A helical minibinder against a Streptomyces DUF5753 protein

The starting design is a 93-residue, four-helix minibinder that lays its fourth helix across a DUF5753 domain-containing protein from Streptomyces, with helices 1 and 3 on either side.

Target: MERKAARILDYSTNLVMGILQTEAYARAIFQGYFSRGEEEVIEGKVTARVRRRDVFDRDAPPYLWSILHEACLRTIVGSVEVMAGQLEYLLTAAASPHIKLQVMPFSAGAPAASTRPFTVLRFTGAPTVLYTETRVGGRMHDSARTVDAALDDYDLLRAHALSPDRSVTLLKTLLKEYRA

Starting binder: MDEIADELTLEFFKAVRKVRENPSEDAIEDVRDALWEIMAAKGIDEEDVDVLRDVYDTFWDAFEEARKNGGDPSAKVRQDLNVLMILVDLFNR

The two are predicted to dock like this:
Amino acid sequence: MERKAARILDYSTNLVMGILQTEAYARAIFQGYFSRGEEEVIEGKVTARVRRRDVFDRDAPPYLWSILHEACLRTIVGSVEVMAGQLEYLLTAAASPHIKLQVMPFSAGAPAASTRPFTVLRFTGAPTVLYTETRVGGRMHDSARTVDAALDDYDLLRAHALSPDRSVTLLKTLLKEYRA
Amino acid sequence: MDEIADELTLEFFKAVRKVRENPSEDAIEDVRDALWEIMAAKGIDEEDVDVLRDVYDTFWDAFEEARKNGGDPSAKVRQDLNVLMILVDLFNR
């Protein structure tokens, strides 16, 4: 069981992956989508994010490989202070033994730019699931052909992304810029 | 519409907590039922329901194996419950 821990492979482009978001970052995203007077909707969504963290079993984390496109790190969500807190959390997450974090730089070019976000969810014993977003909502796939193609795509993304160490260096640089 | 999905997500988290704290056949079925309600509220395709059903069946078998062996049924599925919580987070974009 423990040698075959669950694994998540995520490629995110426009926003930091939800499970890596701080509360302030998540709140700022919801505030951007909802008008003045919709504060109860915003608080409902923040509550759901906070409740997830309380229920998440931190003694049995899945292994996470997360590739974050540089675009999401440079898009100012809320304020420079919110972004600084978000980057500090990513640096903490990158130090976890169960998390590998890479940044996809703008200089990586067309392969990264033409690849839409997706998530591969590998359970300990259940079939692997590929999750993708469409215009009308998310789709789940479990065929071996479709999952294998996504894994091949993820291998290519890893190869074009900055190494974990260079990714940490970029995060520290951006954090200093937000604090300046 | 988003408020209904948020409420269903909170019910899913309650069901997950129930499995961790008071594991039983009813608790694990509540997880399935909560997932189904979220998927229905999000208008998720019937084909995607079949994918999740296959995942749930394997998850159920692991839970029942642990229960029958006199162990803690929730321990057998601890990581997979976390994976399901991440999947639900993906639904709530």
């Amino acid at each position: 069981m423990e040698r075959k821990a669950a694994r998540i492979l995520d490629y995110s482009t426009n926003l930091v992956m939800g499970i890596l978001q701080t509360e302030a970052y998540a709140r700022a995203i919801f505030q951007g989508y909802f008008s003045r007077g919709e504060e109860e909707v915003i608080e409902g969504k923040v509550t759901a994010r906070v409740r997830r963290r309380d229920v998440f079993d931190r003694d049995a984390p899945p292994y996470l490989w997360s590739i974050l496109h540089e675009a999401c790190l440079r898009t100012i969500v809320g304020s420079v202070e919110v972004m600084a807190g978000q980057l500090e959390y990513l640096l903490t997450a990158a130090a976890s033994p169960h998390i590998k974090l890479q940044v996809m730089p703008f200089s990586a070019g067309a392969p990264a730019a033409s690849t839409r976000p997706f998530t591969v969810l590998r359970f300990t014993g259940a079939p692997t699931v590929l999750y993708t977003e469409t215009r009308v909502g998310g789709r789940m796939h479990d065929s071996a052909r479709t999952v294998d193609a996504a894994l091949d795509d993820y291998d290519l993304l890893r190869a074009h992304a900055l190494s974990p160490d260079r990714s940490v260096t970029l995060l520290k640089t951006l954090l200093k810029e937000y604090r300046a | 519409m988003d408020e209904i999905a948020d409420e269903l997500t909170l019910e899913f988290f309650k069901a997950v907590r129930k499995v961790r704290e008071n594991p039983s056949e009813d608790a694990i079925e509540d997880v399935r039922d909560a997932l189904w309600e979220i998927m229905a509220a999000k208008g998720i395709d019937e084909e995607d329901v079949d994918v999740l059903r296959d995942v749930y069946d394997t998850f159920w078998d692991a839970f029942e194996e642990a229960r029958k062996n006199g162990g803690d049924p929730s321990a057998k599925v601890r990581q997979d419950l976390n994976v399901l919580m991440i999947l639900v987070d993906l639904f709530n974009r």

On helix 4, binder Val83, Ile86 and Leu87 cover a hydrophobic patch that includes target Ile8, Leu121 and Phe123. Helix 1 follows the target's helical surface from Val41 to Val55, and helix 3 lies by target Met140. All effects on binding described here, like the structures, come from computation rather than measurement.

The first step, p.Asp6Thr/p.Arg20Glu/p.Asp80Arg/p.Val83Leu, brings a large predicted loss. No reliable pose emerges, but the mutations remove the binder charges that paired with target Lys45 and Asp57, which may contribute.

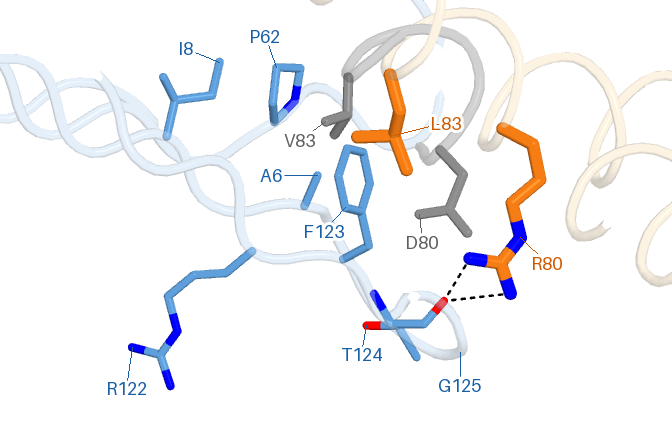
The p.Asp80Arg/p.Val83Leu mutations near target Ile8, Phe123 and Thr124, with old side chains gray, new ones orange and target residues blue. Throughout, dashed lines are the polar contacts of just the one model drawn; a bond that most other predictions lack is treated as absent in the text.

With p.Phe13His/p.Leu87Arg/p.Leu90Arg/p.Phe91Gln, predicted affinity decreases sharply, and the binder cannot be placed with confidence. Its leucines covered target Leu121 and Tyr131, where burying arginines is probably costly.

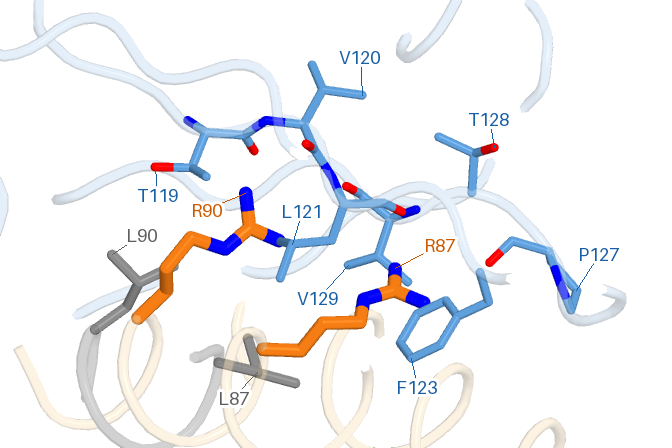
The p.Leu87Arg/p.Leu90Arg mutations overlaid on the earlier pose, by target Thr119 and Leu121.

The modelled interface deteriorates greatly with p.Asp6Glu/p.Asp80His/p.Val83Thr. Binder His80 still touches target Thr124 but lacks the aspartate's hydrogen bonds, while the more polar Thr83 loses target Ile8, Pro62 and Leu121. Either change could loosen helix 4.

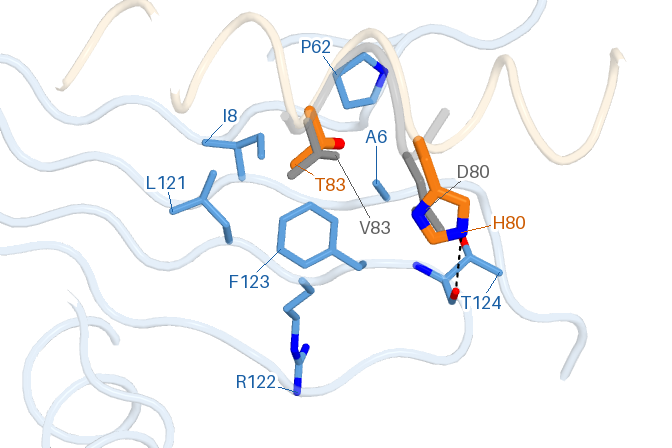
The p.Asp80His/p.Val83Thr mutations beside target Ile8, Pro62 and Thr124.

Next, p.Leu10Ala/p.Asp89Pro/p.Arg93Pro is predicted to bind far more weakly. Its placement is uncertain, but prolines cannot keep the salt bridges to target Arg49, Arg52 and Glu133, and binder Pro89 probably distorts its helix.

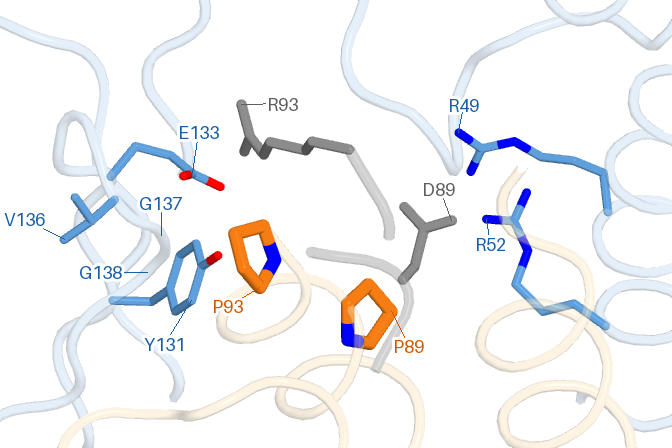
The p.Asp89Pro/p.Arg93Pro mutations on the earlier pose, near target Arg49, Arg52 and Glu133.

For p.Val55Phe/p.Gln79Met/p.Ile86Pro/p.Asp89Ser, the predicted loss is large, with no dependable pose. Binder Ile86 sat against target Ile8, Ile19 and Phe56, and a proline there plausibly disrupts both packing and helix.

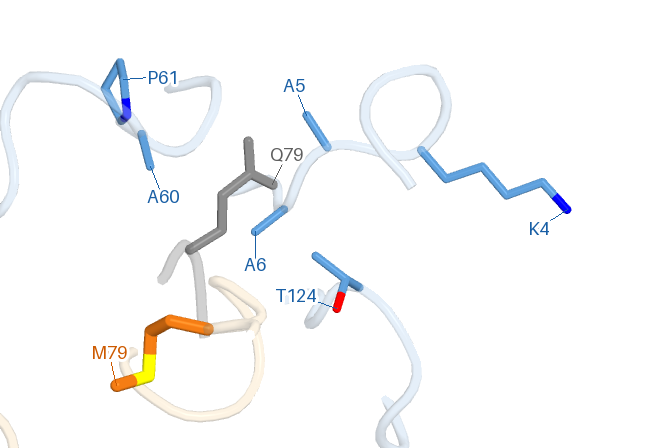
The p.Gln79Met mutation on the earlier pose, by target Ala5, Ala6 and Ala60.

Predicted affinity decreases with p.Phe13Trp/p.Arg17Tyr/p.Arg93Asn. Binder Trp13 leaves target Ala48, and both new rings meet target Val55, perhaps crowding out binder Val16, which loses that contact. Binder Asn93 trades the salt bridge with target Glu133 for a hydrogen bond to target Arg49.

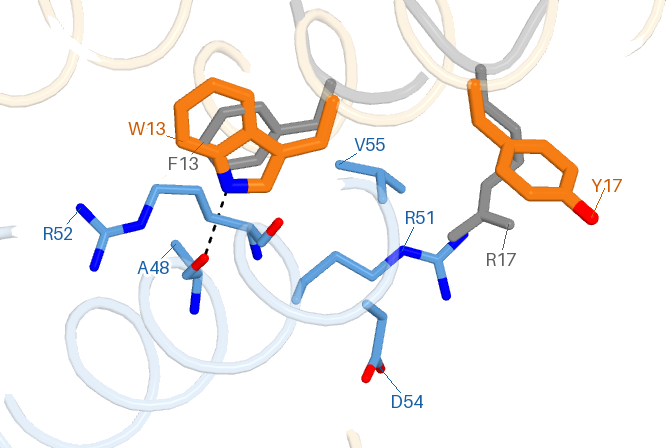
The p.Phe13Trp/p.Arg17Tyr mutations beside target Arg51, Arg52 and Val55.

The p.Met39Val/p.Asn82Tyr/p.Val83Ser variant is predicted to bind more weakly. Binder Val39 falls short of target Met140, and binder Tyr82 loses the hydrogen bond to target Asp57's backbone. Binder Ser83 bonds to target Arg122's backbone, probably poor compensation for its lost hydrophobic packing.

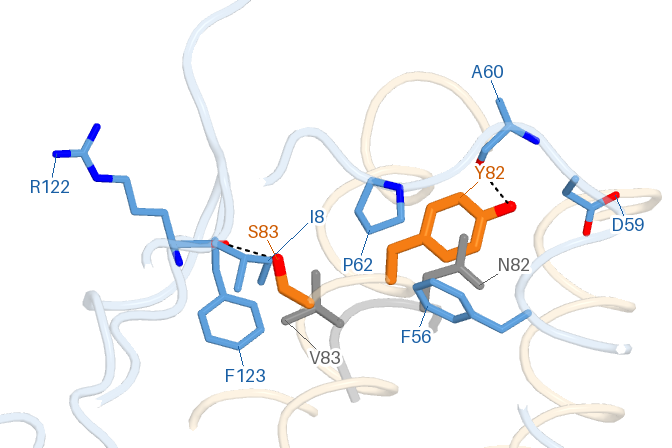
The p.Asn82Tyr/p.Val83Ser mutations near target Phe56, Pro62 and Arg122.

With p.Val16Leu/p.Arg20Leu/p.Val83Trp comes a large predicted loss and no convincing pose. Tryptophan may overfill the pocket around binder position 83, and leucine cannot replace the arginine's salt bridge to target Asp57.

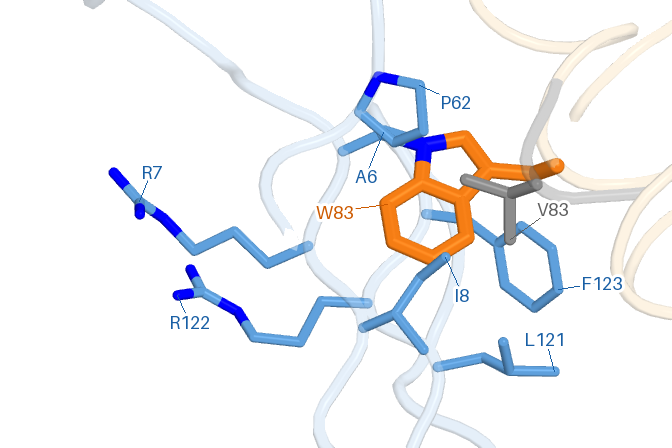
The p.Val83Trp mutation among target Ile8, Pro62 and Phe123.

For p.Arg17Lys/p.Asp45Gly/p.Asp80Arg/p.Leu87Ile, predicted affinity decreases steeply. The pose is again unresolved, though arginine at binder position 80 seems ill suited to accepting the hydrogen bonds that target Thr124 offers.

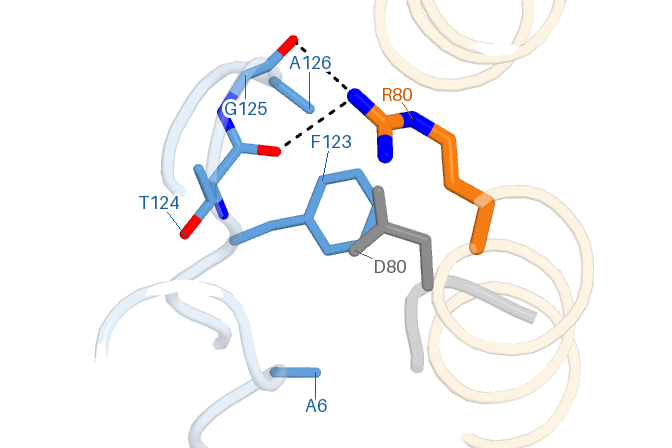
The p.Asp80Arg mutation beside target Phe123, Thr124 and Gly125.

Under p.Glu47Gln/p.Val55Asn/p.Leu87Ile, the modelled interface deteriorates severely. Binder Asn55 puts a polar amide where valine met target Phe123 and Ala126, and binder Ile87 exchanges target Tyr131 for Phe123. Both may matter, whereas binder position 47 makes no lasting contact in either form.

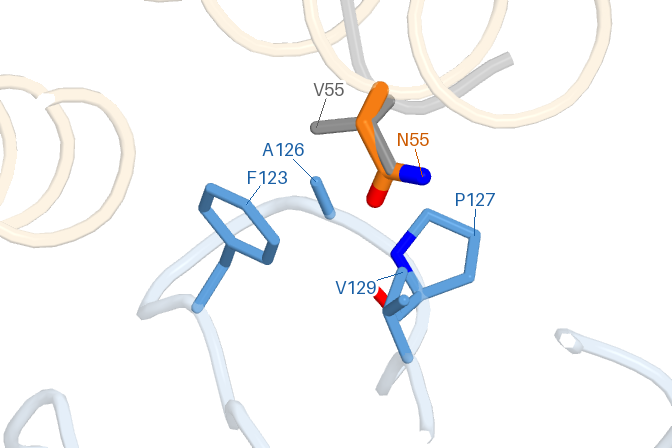
The p.Val55Asn mutation against target Phe123 and Ala126.

The next step, p.Leu10Tyr/p.Met85Gln/p.Leu87Ile, gives a large predicted loss, apparently through thinner packing. Binder Tyr10 loses target Thr47 and Ala48, binder Gln85 loses target Arg52 and Val55, and binder Ile87 loses target Tyr131 and Met140.

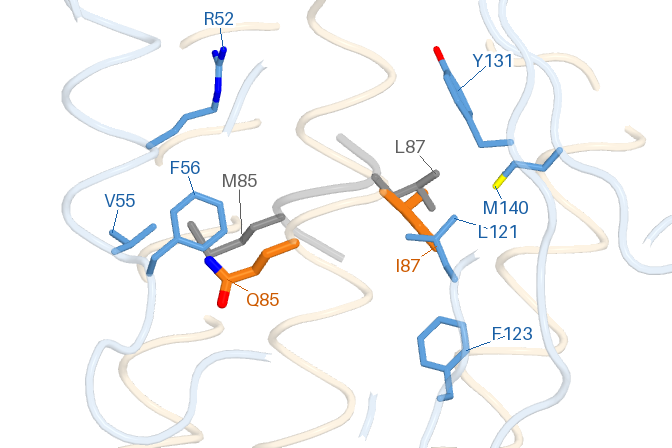
The p.Met85Gln/p.Leu87Ile mutations near target Phe56, Leu121 and Tyr131.

With p.Asp45Phe/p.Gln79Phe/p.Leu87Tyr, the design is predicted to bind much more weakly and finds no clear placement. Binder Gln79 hydrogen-bonded to the backbone of target Ala6, which a phenylalanine side chain cannot do, and tyrosine may be too bulky at binder position 87.

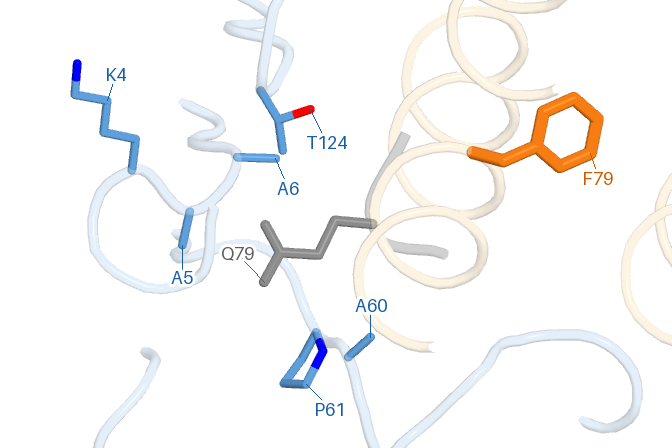
The p.Gln79Phe mutation overlaid on the earlier pose, near target Ala6 and Ala60.

Predicted affinity decreases greatly for p.Arg17Asn/p.Thr58Met/p.Arg78Tyr/p.Gln79Ile. Without a trustworthy pose the cause is open, but the side chains that bonded to target Asp57 and Ala6 from binder positions 78 and 79 are gone.

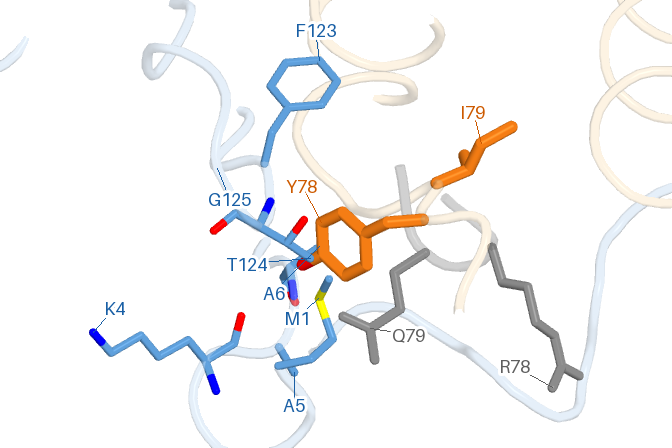
The p.Arg78Tyr/p.Gln79Ile mutations on the earlier pose, by target Lys4, Ala6 and Thr124.

The p.Phe13Met/p.Arg78Lys/p.Val83Leu step produces a large predicted loss. Binder Leu83 adds contacts with target Ala6 and Arg122, and binder Lys78 pairs with target Asp59 instead of Asp57. Meanwhile binder Met13 only grazes target Arg51, and its neighbours Leu10 and Val16 lose contacts, suggesting that helix 1 relies on the phenylalanine.

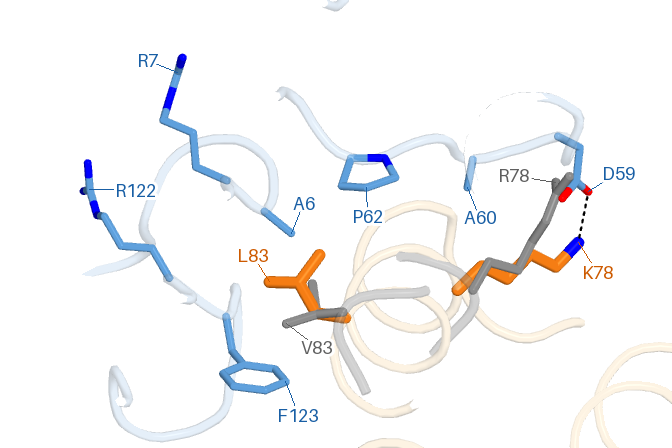
The p.Arg78Lys/p.Val83Leu mutations near target Asp59, Pro62 and Phe123.

With p.Phe13Asn/p.Asp48Asn/p.Leu87Val/p.Leu90Tyr, the modelled interface deteriorates sharply. Binder Tyr90 gains hydrogen bonds to target Asp10 and Thr119, as binder Asn48 does to target Gly138. Lost packing probably outweighs them, since binder Asn13 hardly reaches the surface and binder Val87 retains only target Leu121.

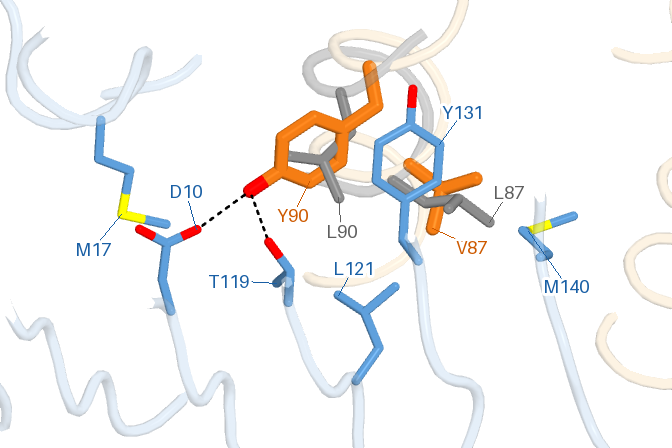
The p.Leu87Val/p.Leu90Tyr mutations beside target Asp10, Thr119, Leu121 and Tyr131.

For p.Glu3Gln/p.Lys76Glu/p.Asn82Asp, predicted affinity decreases, so the starting design is still the best design so far. Binder Glu76 and Asp82 form salt bridges with target Arg3 and Arg58, respectively. However, aspartate cannot donate the asparagine's hydrogen bonds to the backbone of target Asp57 and Ala60, which may be worth more.

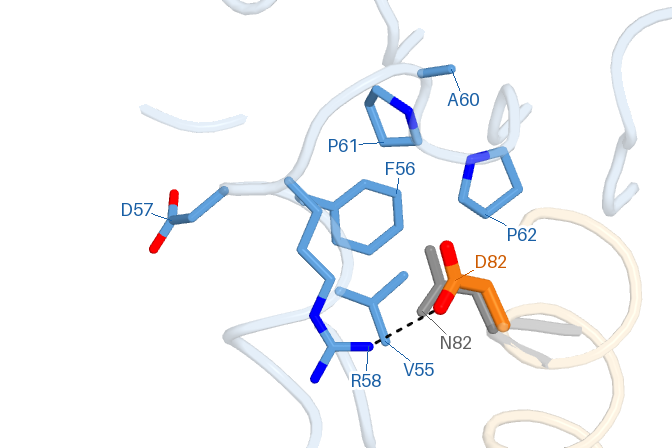
The p.Asn82Asp mutation near target Asp57, Arg58 and Ala60.

With p.Asp2His/p.Thr58Gly/p.Asp89Glu, the modelled interface improves, and all three mutations carry forward in the best design so far. Binder Glu89 keeps the salt bridges to target Arg49 and Arg52, its longer chain now resting on Arg49 rather than Arg52. Binder position 2 switches from target Lys45 to Phe34. Binder Gly58 nearly loses touch with target Ala126, which binder Phe59 now reaches. Which mutation helps cannot be separated.

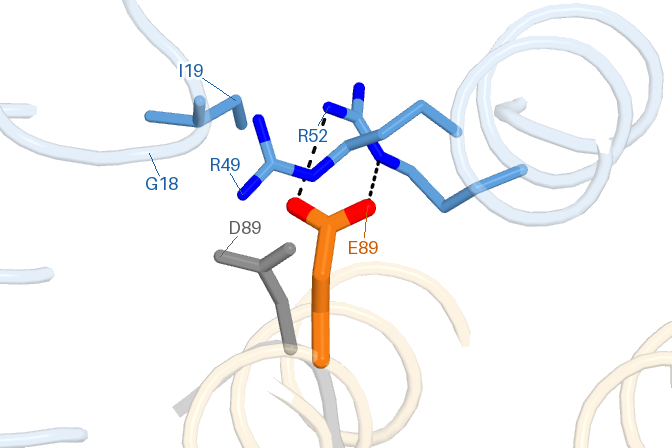
The p.Asp89Glu mutation beside target Arg49 and Arg52.

On that background, p.Asp6Asn/p.Asp45Pro/p.Asp54Arg/p.Val83Leu yields a predicted gain and is kept. Binder Arg54 turns a like-charge encounter with target Asp142 into a salt bridge, and binder Leu83 extends its packing to target Ala6, Ile8 and Arg122. Binder Asn6 and Pro45 give up salt bridges to target Lys45 and Arg139 but stay in contact, and the asparagine hydrogen-bonds to target Val41's backbone. Charge matching and a fuller pocket are plausible causes, though the same leucine also featured in two large predicted losses.

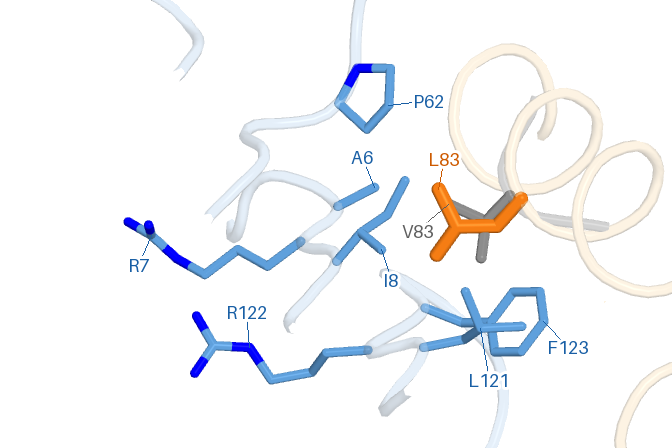
The p.Val83Leu mutation among target Ala6, Ile8, Pro62 and Phe123.

The best design overall combines the mutations of those last two steps and is predicted to bind more tightly than the start, with a confidently modelled interface.

Final binder: MHEIANELTLEFFKAVRKVRENPSEDAIEDVRDALWEIMAAKGIPEEDVDVLRRVYDGFWDAFEEARKNGGDPSAKVRQDLNLLMILVELFNR

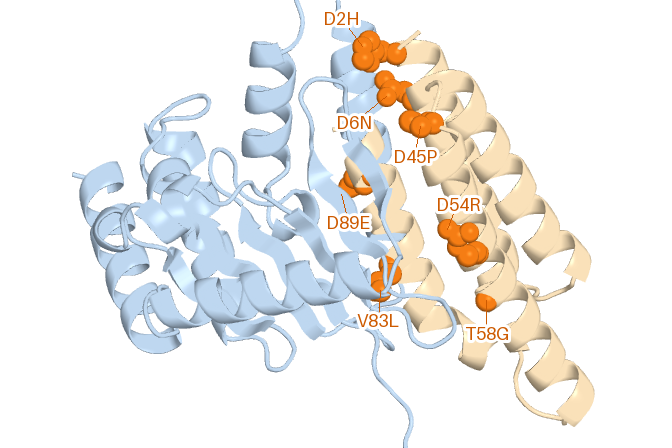
The final complex, with the target pale blue, the binder pale orange and side chains that differ from the start as orange spheres.

Because mutations always came in groups, preferences at single positions remain inferences. The predictions favor an intact helix 4 with medium-sized hydrophobic side chains at binder positions 83, 85, 86, 87 and 90, flanked by binder Leu10, Phe13 and Val55. Every variant that replaced binder Phe13 or Leu87 fared worse. Around this core, they favor binder Gln79, Asp80 and Asn82 for hydrogen bonds to the target backbone. They also favor complementary charges, with binder Arg20 and Arg78 facing target Asp57, binder Arg54 facing target Asp142, and an acid at binder position 89 facing target Arg49 and Arg52. They disfavor proline within helix 4, polar or oversized residues on the hydrophobic patch, and new polar contacts bought at the expense of existing packing or backbone hydrogen bonds.